# Side-chain swaps in a minibinder against a Derbicusvirus DNA ligase

The target is a putative NAD-dependent DNA ligase from an unclassified Derbicusvirus, possibly just one domain of it.

Target sequence: MTTSKFDLKVHPDRVHRCEDNIAKLSKMIELKGPRSPEGLIRIRRKLMLIHSYIYYKVGASAISDDVWQRWAYDLVVLQDSFPHLCNIDYYDEAFVDWDGSTGMDLPYDDTIVAEAVKEYRMYTGQVLDVV

Starting binder: MSEFDELKRLIVKLFKLLSSENPDPKKVKKTKEKIKKLLEKIAKEIKNKEIVKIAFDILDKLYNKNPKEQFDDLMEDVYLIEFDYEEKKNQ

Backbone model:
């Protein structure tokens, strides 16, 4: 589909891994208007922090590896495409040059831990063993 | 719990039901009905026409497509509606 109003892009070495993400995000952005890229960035940063904490710090899982990876590459595409929307005062420094390969070194502060407990209960019905 | 949190919870519940070996069709139907009712309530509060289209996409995925295969798209649609709702409250 070549009717997208936004020219989404990624670094050249990521293009083949992100082709599906680019097409899907182009469609979503067209439907949701100009403010949707910033909102998508905020949502994806939150989700990556939450589910990376659950996986890397607790050793549990609320989403599949495929879902995690798909959401991660969504964020990479969004940040590569809208660099002017990366300074939104929401974990900006944590995601500078973030390539979506791992969440191991993301900053799991008390706010993210609280959100992870809520999300884990929502996805699994269980209480997350916070570390 | 916000209406958006409940909507997310119901979508997760539907995914779990559909992912079981022997999904209970009565529970699946009841869960879809709860999602629809809550989404219709939320949609009355949505003023942005493009976001209303997302609400219709959720209904289409629930009733005309395979919601098990569409789980992450369903959750994304809810997150996007929630973001638009919260953004407008802060204007």

The structures and binding outcomes here are all computational predictions, and none has been measured experimentally.

## The middle of binder helix 4

Tyr79Arg is expected to improve binding greatly. The binder's Tyr79 lies against target Ile43 and Leu47 and hydrogen-bonds to Glu119. Arginine keeps those hydrophobic contacts, forms a salt bridge with Glu119 and adds a hydrogen bond to target Tyr123. A long aliphatic stem with a charged tip seems to suit this mixed surface. This design becomes the template.

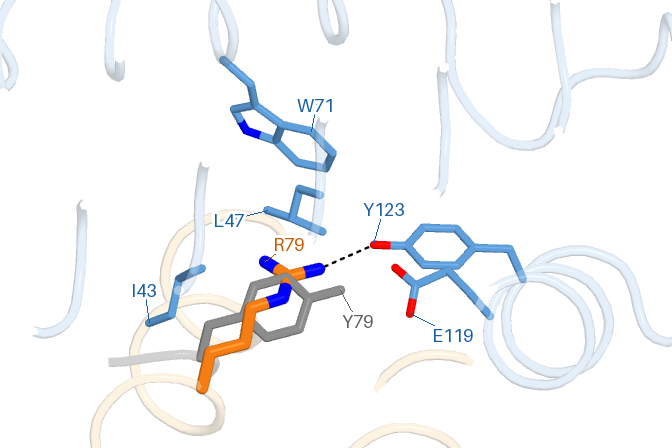
Tyr79Arg, with the old side chain in gray, the new one in orange, and target Ile43, Leu47, Trp71, Glu119 and Tyr123 in blue. Dashes in these pictures mark polar contacts in a single prediction; only those that persist from model to model count as bonds in the text.

Introduced into the binder, Glu76Gln gives a predicted affinity that is severely compromised. Glu76 rests on target Leu40 and forms a salt bridge with Arg44, while the neutral amide only grazes that region. Since the shapes are so similar, the missing charge is the likely cause. Glu76 stays.

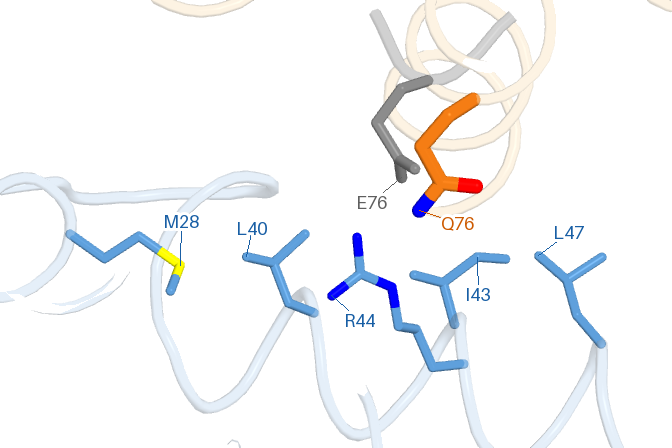
Glu76Gln beside target Met28, Leu40, Ile43, Arg44 and Leu47.

The predicted effect of Phe71Tyr on affinity is strongly detrimental. Either ring contacts target Tyr123, so the local contacts do not explain the drop. Elsewhere, binder Met75 loses touch with Tyr123 and binder Asp73 loses its salt bridge to target Lys32, hinting that the added hydroxyl disturbs how the helix sits. The template keeps Phe71.

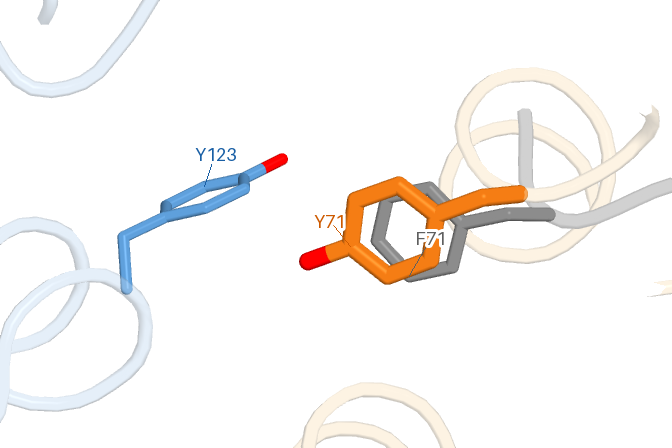
Phe71Tyr next to target Tyr123.

## Helix 1 and the far end of helix 4

Following Arg9His, the modeled complex is about equally stable. In this helix 1 position, both side chains merely brush target Met122, so there is probably little to lose. The swap is not kept.

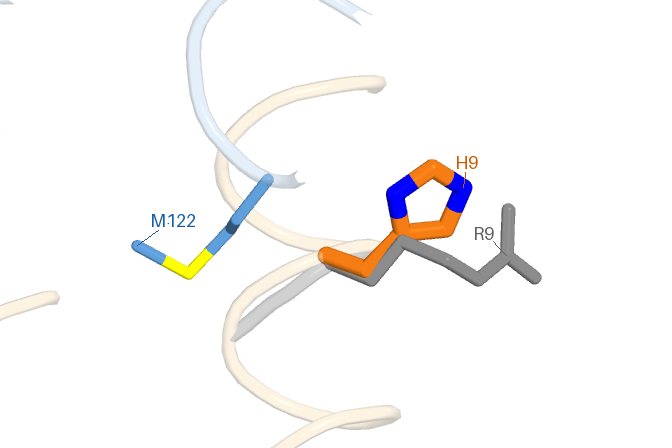
Arg9His near target Met122.

Phe83Ile is expected to weaken binding. Toward the end of binder helix 4, Phe83 covers target Glu38, Gly39 and Arg42, whereas isoleucine contacts Ile43 instead. Glycine leaves a flat spot on a helix, which a ring probably covers better than a branched side chain does. The template is unchanged.

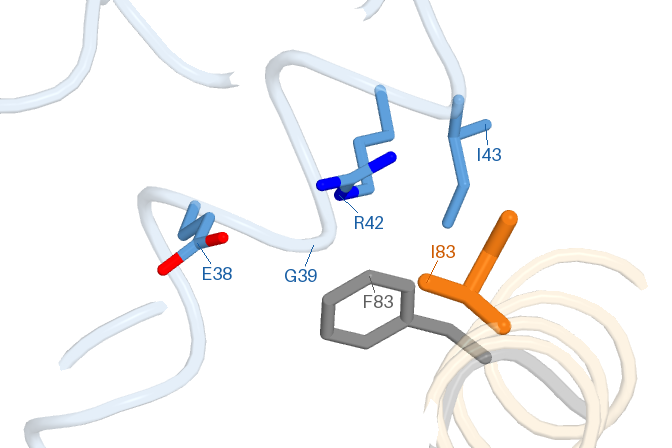
Phe83Ile with target Glu38, Gly39, Arg42 and Ile43.

Arg9Trp gives the binder a predicted affinity that is improved. Where arginine hardly reaches target Met122, the indole lies against both Met122 and Arg121, plausibly burying more surface. The gain comes even though binder Arg79 loses its salt bridge to target Glu119 in this model. Trp9 joins the template.

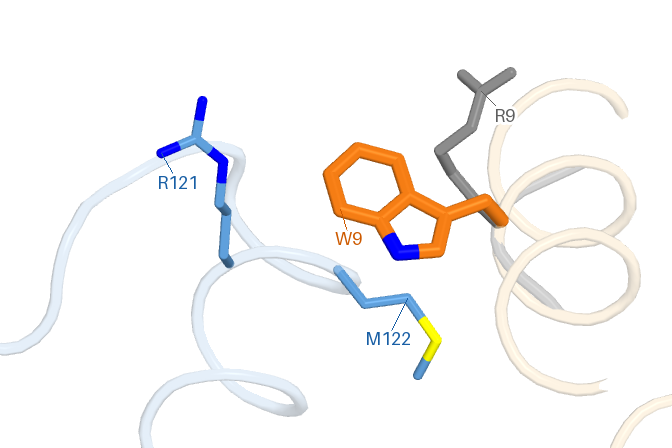
Arg9Trp alongside target Arg121 and Met122.

The computed effect of Phe83Trp on affinity is beneficial. Tryptophan stays over target Glu38 and Gly39 but gives up the contact with Arg42. No new contact accounts for the gain, though the broader ring may cover the flat spot more fully. Trp83 is carried forward.

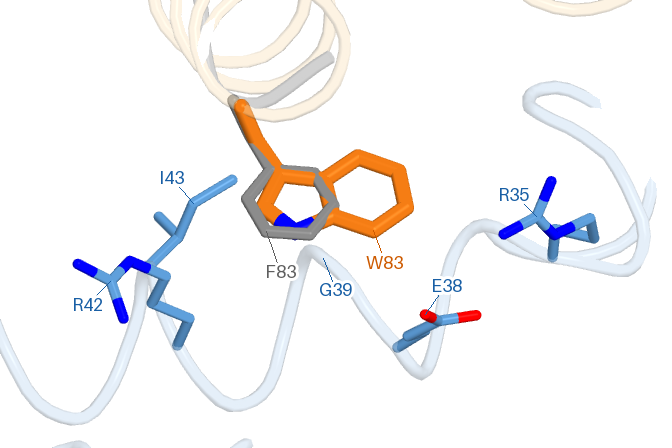
Phe83Trp with target Arg35, Glu38, Gly39, Arg42 and Ile43.

Following Lys8Met, the complex is predicted to be much less stable. Both side chains lie against target Met122 from helix 1, and while binder Glu50 loses contact with target Pro34, Arg79 regains its salt bridge. These changes offer no clear reason for so large a loss. Lys8 stays.

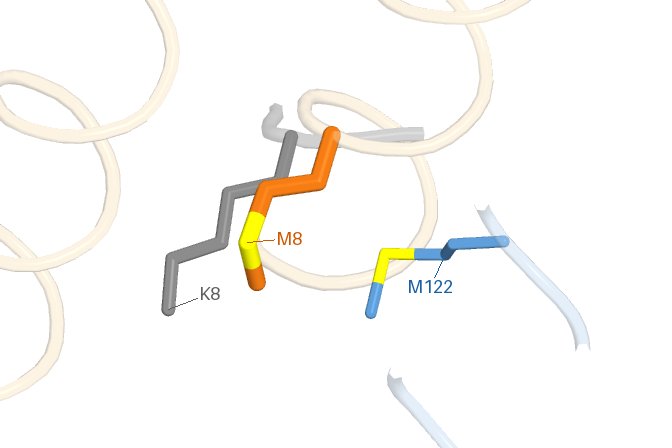
Lys8Met against target Met122.

## Facing the target from Leu31 to Leu47

Trp83Ile is expected to weaken binding sharply. Isoleucine leaves target Glu38 and Gly39 for Arg42 and Ile43, and binder Leu80 also loses contact with Gly39. As in the earlier isoleucine design, hydrophobicity alone appears to be no substitute for a ring. The template keeps Trp83.

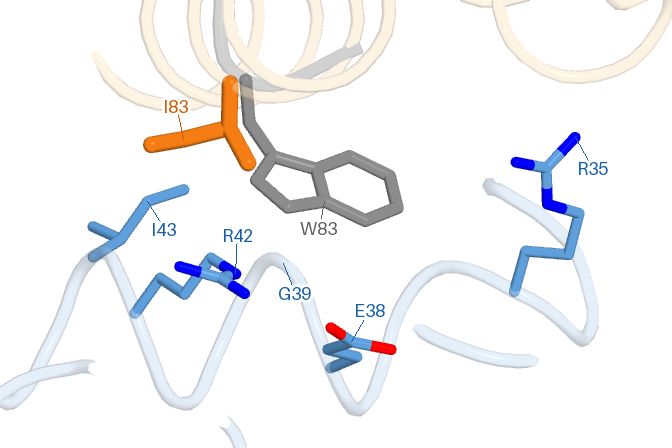
Trp83Ile with target Arg35, Glu38, Gly39, Arg42 and Ile43.

Introduced into binder helix 3, Ile54Asn gives a modeled affinity that is compromised. Ile54 leans on target Lys32, which asparagine scarcely reaches, and the contact between binder Glu50 and target Pro34 disappears. A lysine has a long hydrocarbon stem, which probably favors a nonpolar neighbor. Ile54 stays.

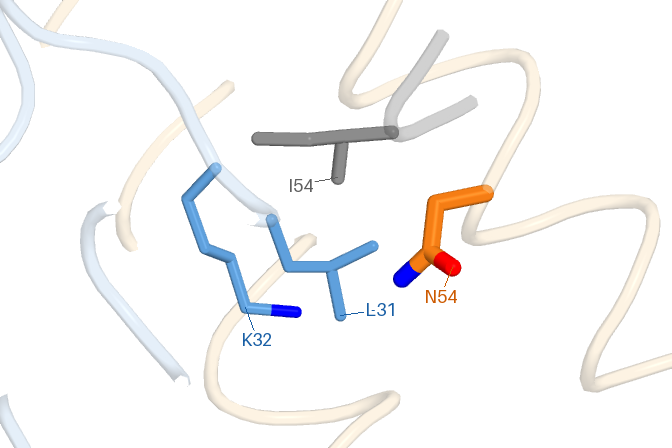
Ile54Asn near target Leu31 and Lys32, with the old binder superimposed on the new pose.

The expected effect of Trp83Ser on affinity is detrimental. Serine gives up the indole's cover of target Glu38 and Gly39 and only skims Gly39 and Arg42. The penalty is milder than for Trp83Ile, so size alone does not order the options here; a small residue may be easier to accommodate than a branched one. The swap is dropped.

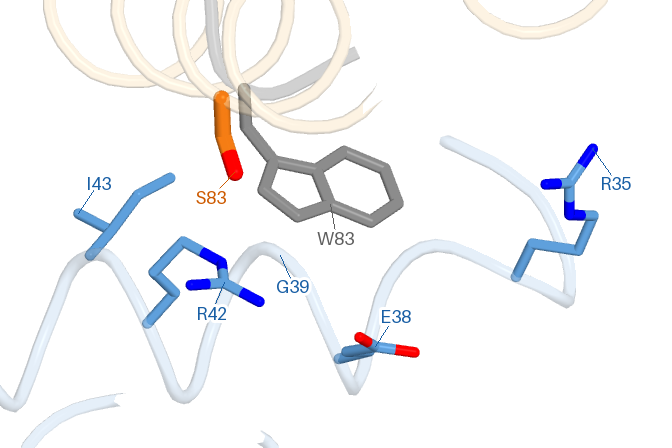
Trp83Ser with target Arg35, Glu38, Gly39, Arg42 and Ile43.

Following Arg79Phe, the predicted complex is far less stable. In the template, Arg79 contacts target Ile43 and Leu47 and hydrogen-bonds to Tyr123, despite sitting near the positive Arg44. The phenylalanine design cannot be placed reliably on the target, so its contacts are unknown. Both tyrosine and arginine offer a polar tip, which this site seems to need. Arg79 stays.

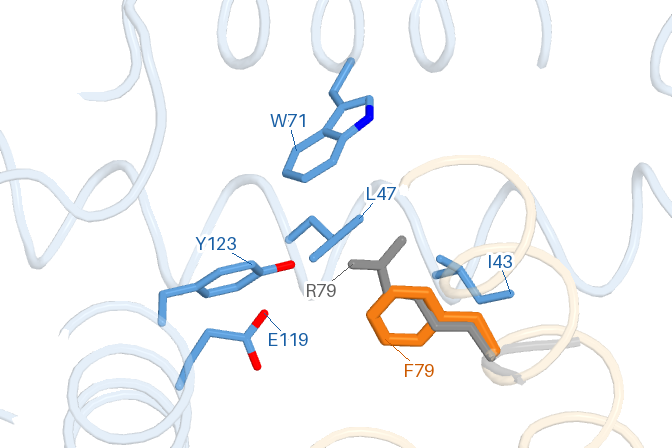
Arg79Phe, superimposed on the earlier design's pose, with target Ile43, Leu47, Trp71, Glu119 and Tyr123.

## Around target Arg44 and the Lys118 to Tyr123 stretch

Trp9Gln is expected to leave binding about as it is. Glutamine keeps the contact with target Met122 and loses the one with Arg121. This suggests that settling against Met122, which arginine and histidine hardly do, matters more than having a large ring. The template retains Trp9.

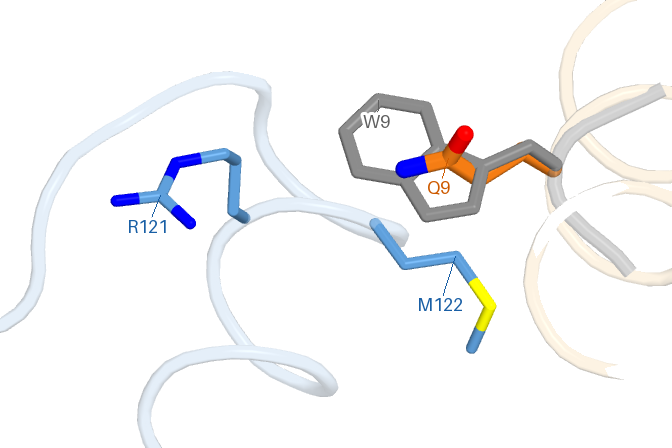
Trp9Gln alongside target Arg121 and Met122.

With Glu76Asp in the binder, the predicted affinity is improved. Aspartate gives up the contact with target Leu40 but keeps the salt bridge to Arg44, and binder Arg79 pairs with target Glu119 again. Taken with the glutamine design, this points to the negative charge as the key feature, with the shorter side chain perhaps fitting better. Asp76 goes into the template.

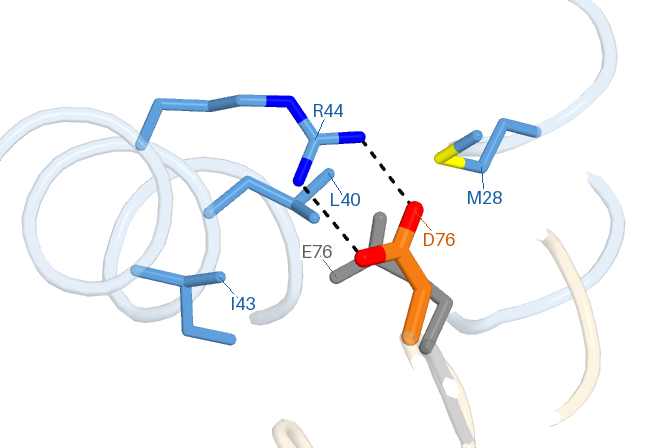
Glu76Asp beside target Met28, Leu40, Ile43 and Arg44.

For Phe71His, essentially no effect on affinity is expected. Histidine keeps the ring contact with target Tyr123 and adds a hydrogen bond to it, while binder Arg79 loses its own bond to that tyrosine. The exchange may simply even out. It also suggests that tyrosine's trouble here is length more than polarity. Phe71 stays.

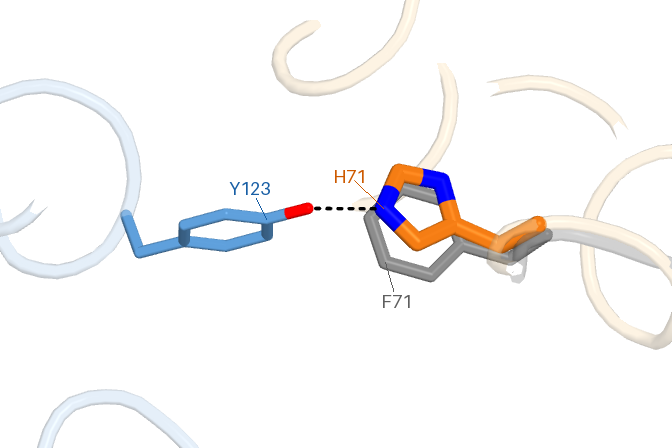
Phe71His next to target Tyr123.

Following Met75Ile, the modeled complex is much less stable. Met75 reaches from helix 4 to target Met122, while isoleucine makes only a glancing contact with Tyr123. Binder Lys53 also loses its hydrogen bond to the target's Leu31 backbone, and binder Asp73 its salt bridge to Lys32. Methionine's reach and flexibility probably help seat the helix, and the template keeps it.

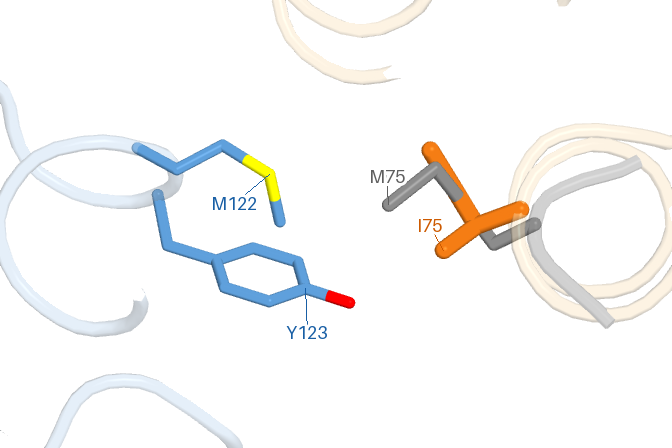
Met75Ile near target Met122 and Tyr123.

Asp5Glu is expected to leave binding essentially unchanged. Either acid forms a salt bridge from helix 1 to target Lys118, although glutamate loses the additional close packing. The flexible lysine can presumably accommodate either length. Asp5 stays.

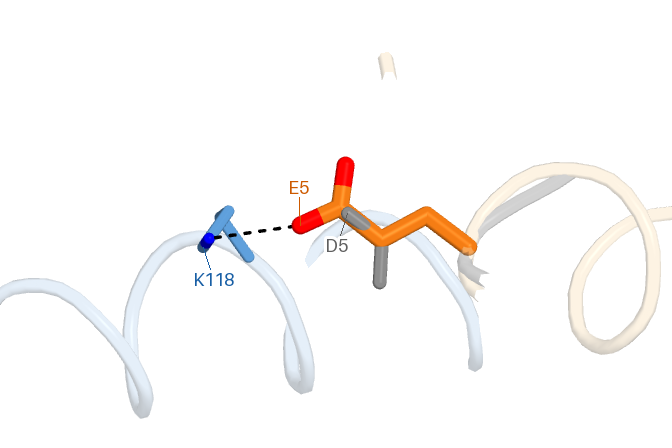
Asp5Glu facing target Lys118.

## The patch around target Leu40

Introduced into the binder, Leu80Asp gives a computed affinity that is badly compromised. From helix 4, Leu80 nestles among target Lys32, Ser36, Gly39, Leu40 and Ile43. Aspartate makes only faint contact with Lys32 and Ile43, and the binder shifts on the target. Burying a charge in this largely nonpolar patch is probably too costly, even with a lysine nearby. The swap is discarded.

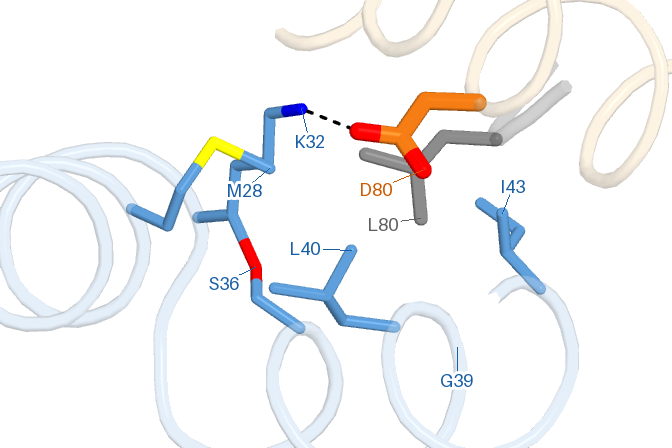
Leu80Asp with target Met28, Lys32, Ser36, Gly39, Leu40 and Ile43.

## The interface as a whole

The best design overall is Arg9Trp/Glu76Asp/Tyr79Arg/Phe83Trp. It is predicted to bind far better than the starting binder, and its interface is modeled with confidence.

Final binder: MSEFDELKWLIVKLFKLLSSENPDPKKVKKTKEKIKKLLEKIAKEIKNKEIVKIAFDILDKLYNKNPKEQFDDLMDDVRLIEWDYEEKKNQ

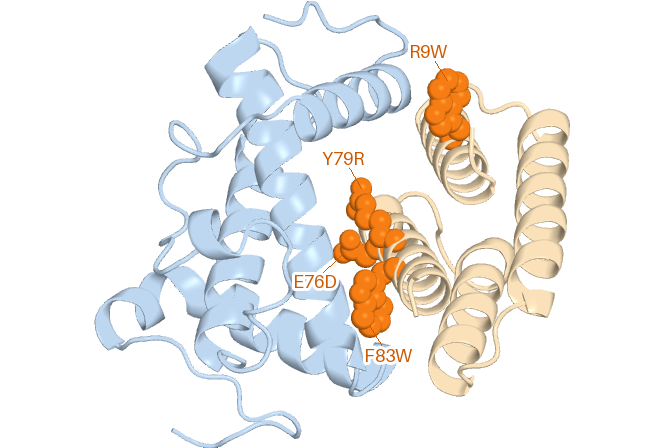
The final complex, with the target in pale blue, the binder in pale orange and the side chains that differ from the start as orange spheres.

The predictions favor an interface carried mainly by binder helix 4. Position 80 wants a hydrophobic side chain for the patch around target Leu40 and Ile43, and position 83 a broad ring, preferably tryptophan, over Gly39. Position 79 does best with arginine, which spans target Ile43 and Leu47 and reaches Glu119 and Tyr123. Position 76 needs an acid for target Arg44, with aspartate preferred. Methionine at 75 and phenylalanine or histidine at 71 suit target Met122 and Tyr123.

On the supporting helices, the models favor keeping Lys8 and the nonpolar Ile54. Position 9 can be tryptophan or glutamine against target Met122, and either acid works at position 5 opposite Lys118.

The predictions argue against a charge at 80, a neutral amide at 76, phenylalanine at 79, isoleucine at 75 or 83, serine at 83 and asparagine at 54. They also disfavor tyrosine at 71 and methionine at 8, swaps that look mild and preserve the local contact yet carry large predicted penalties.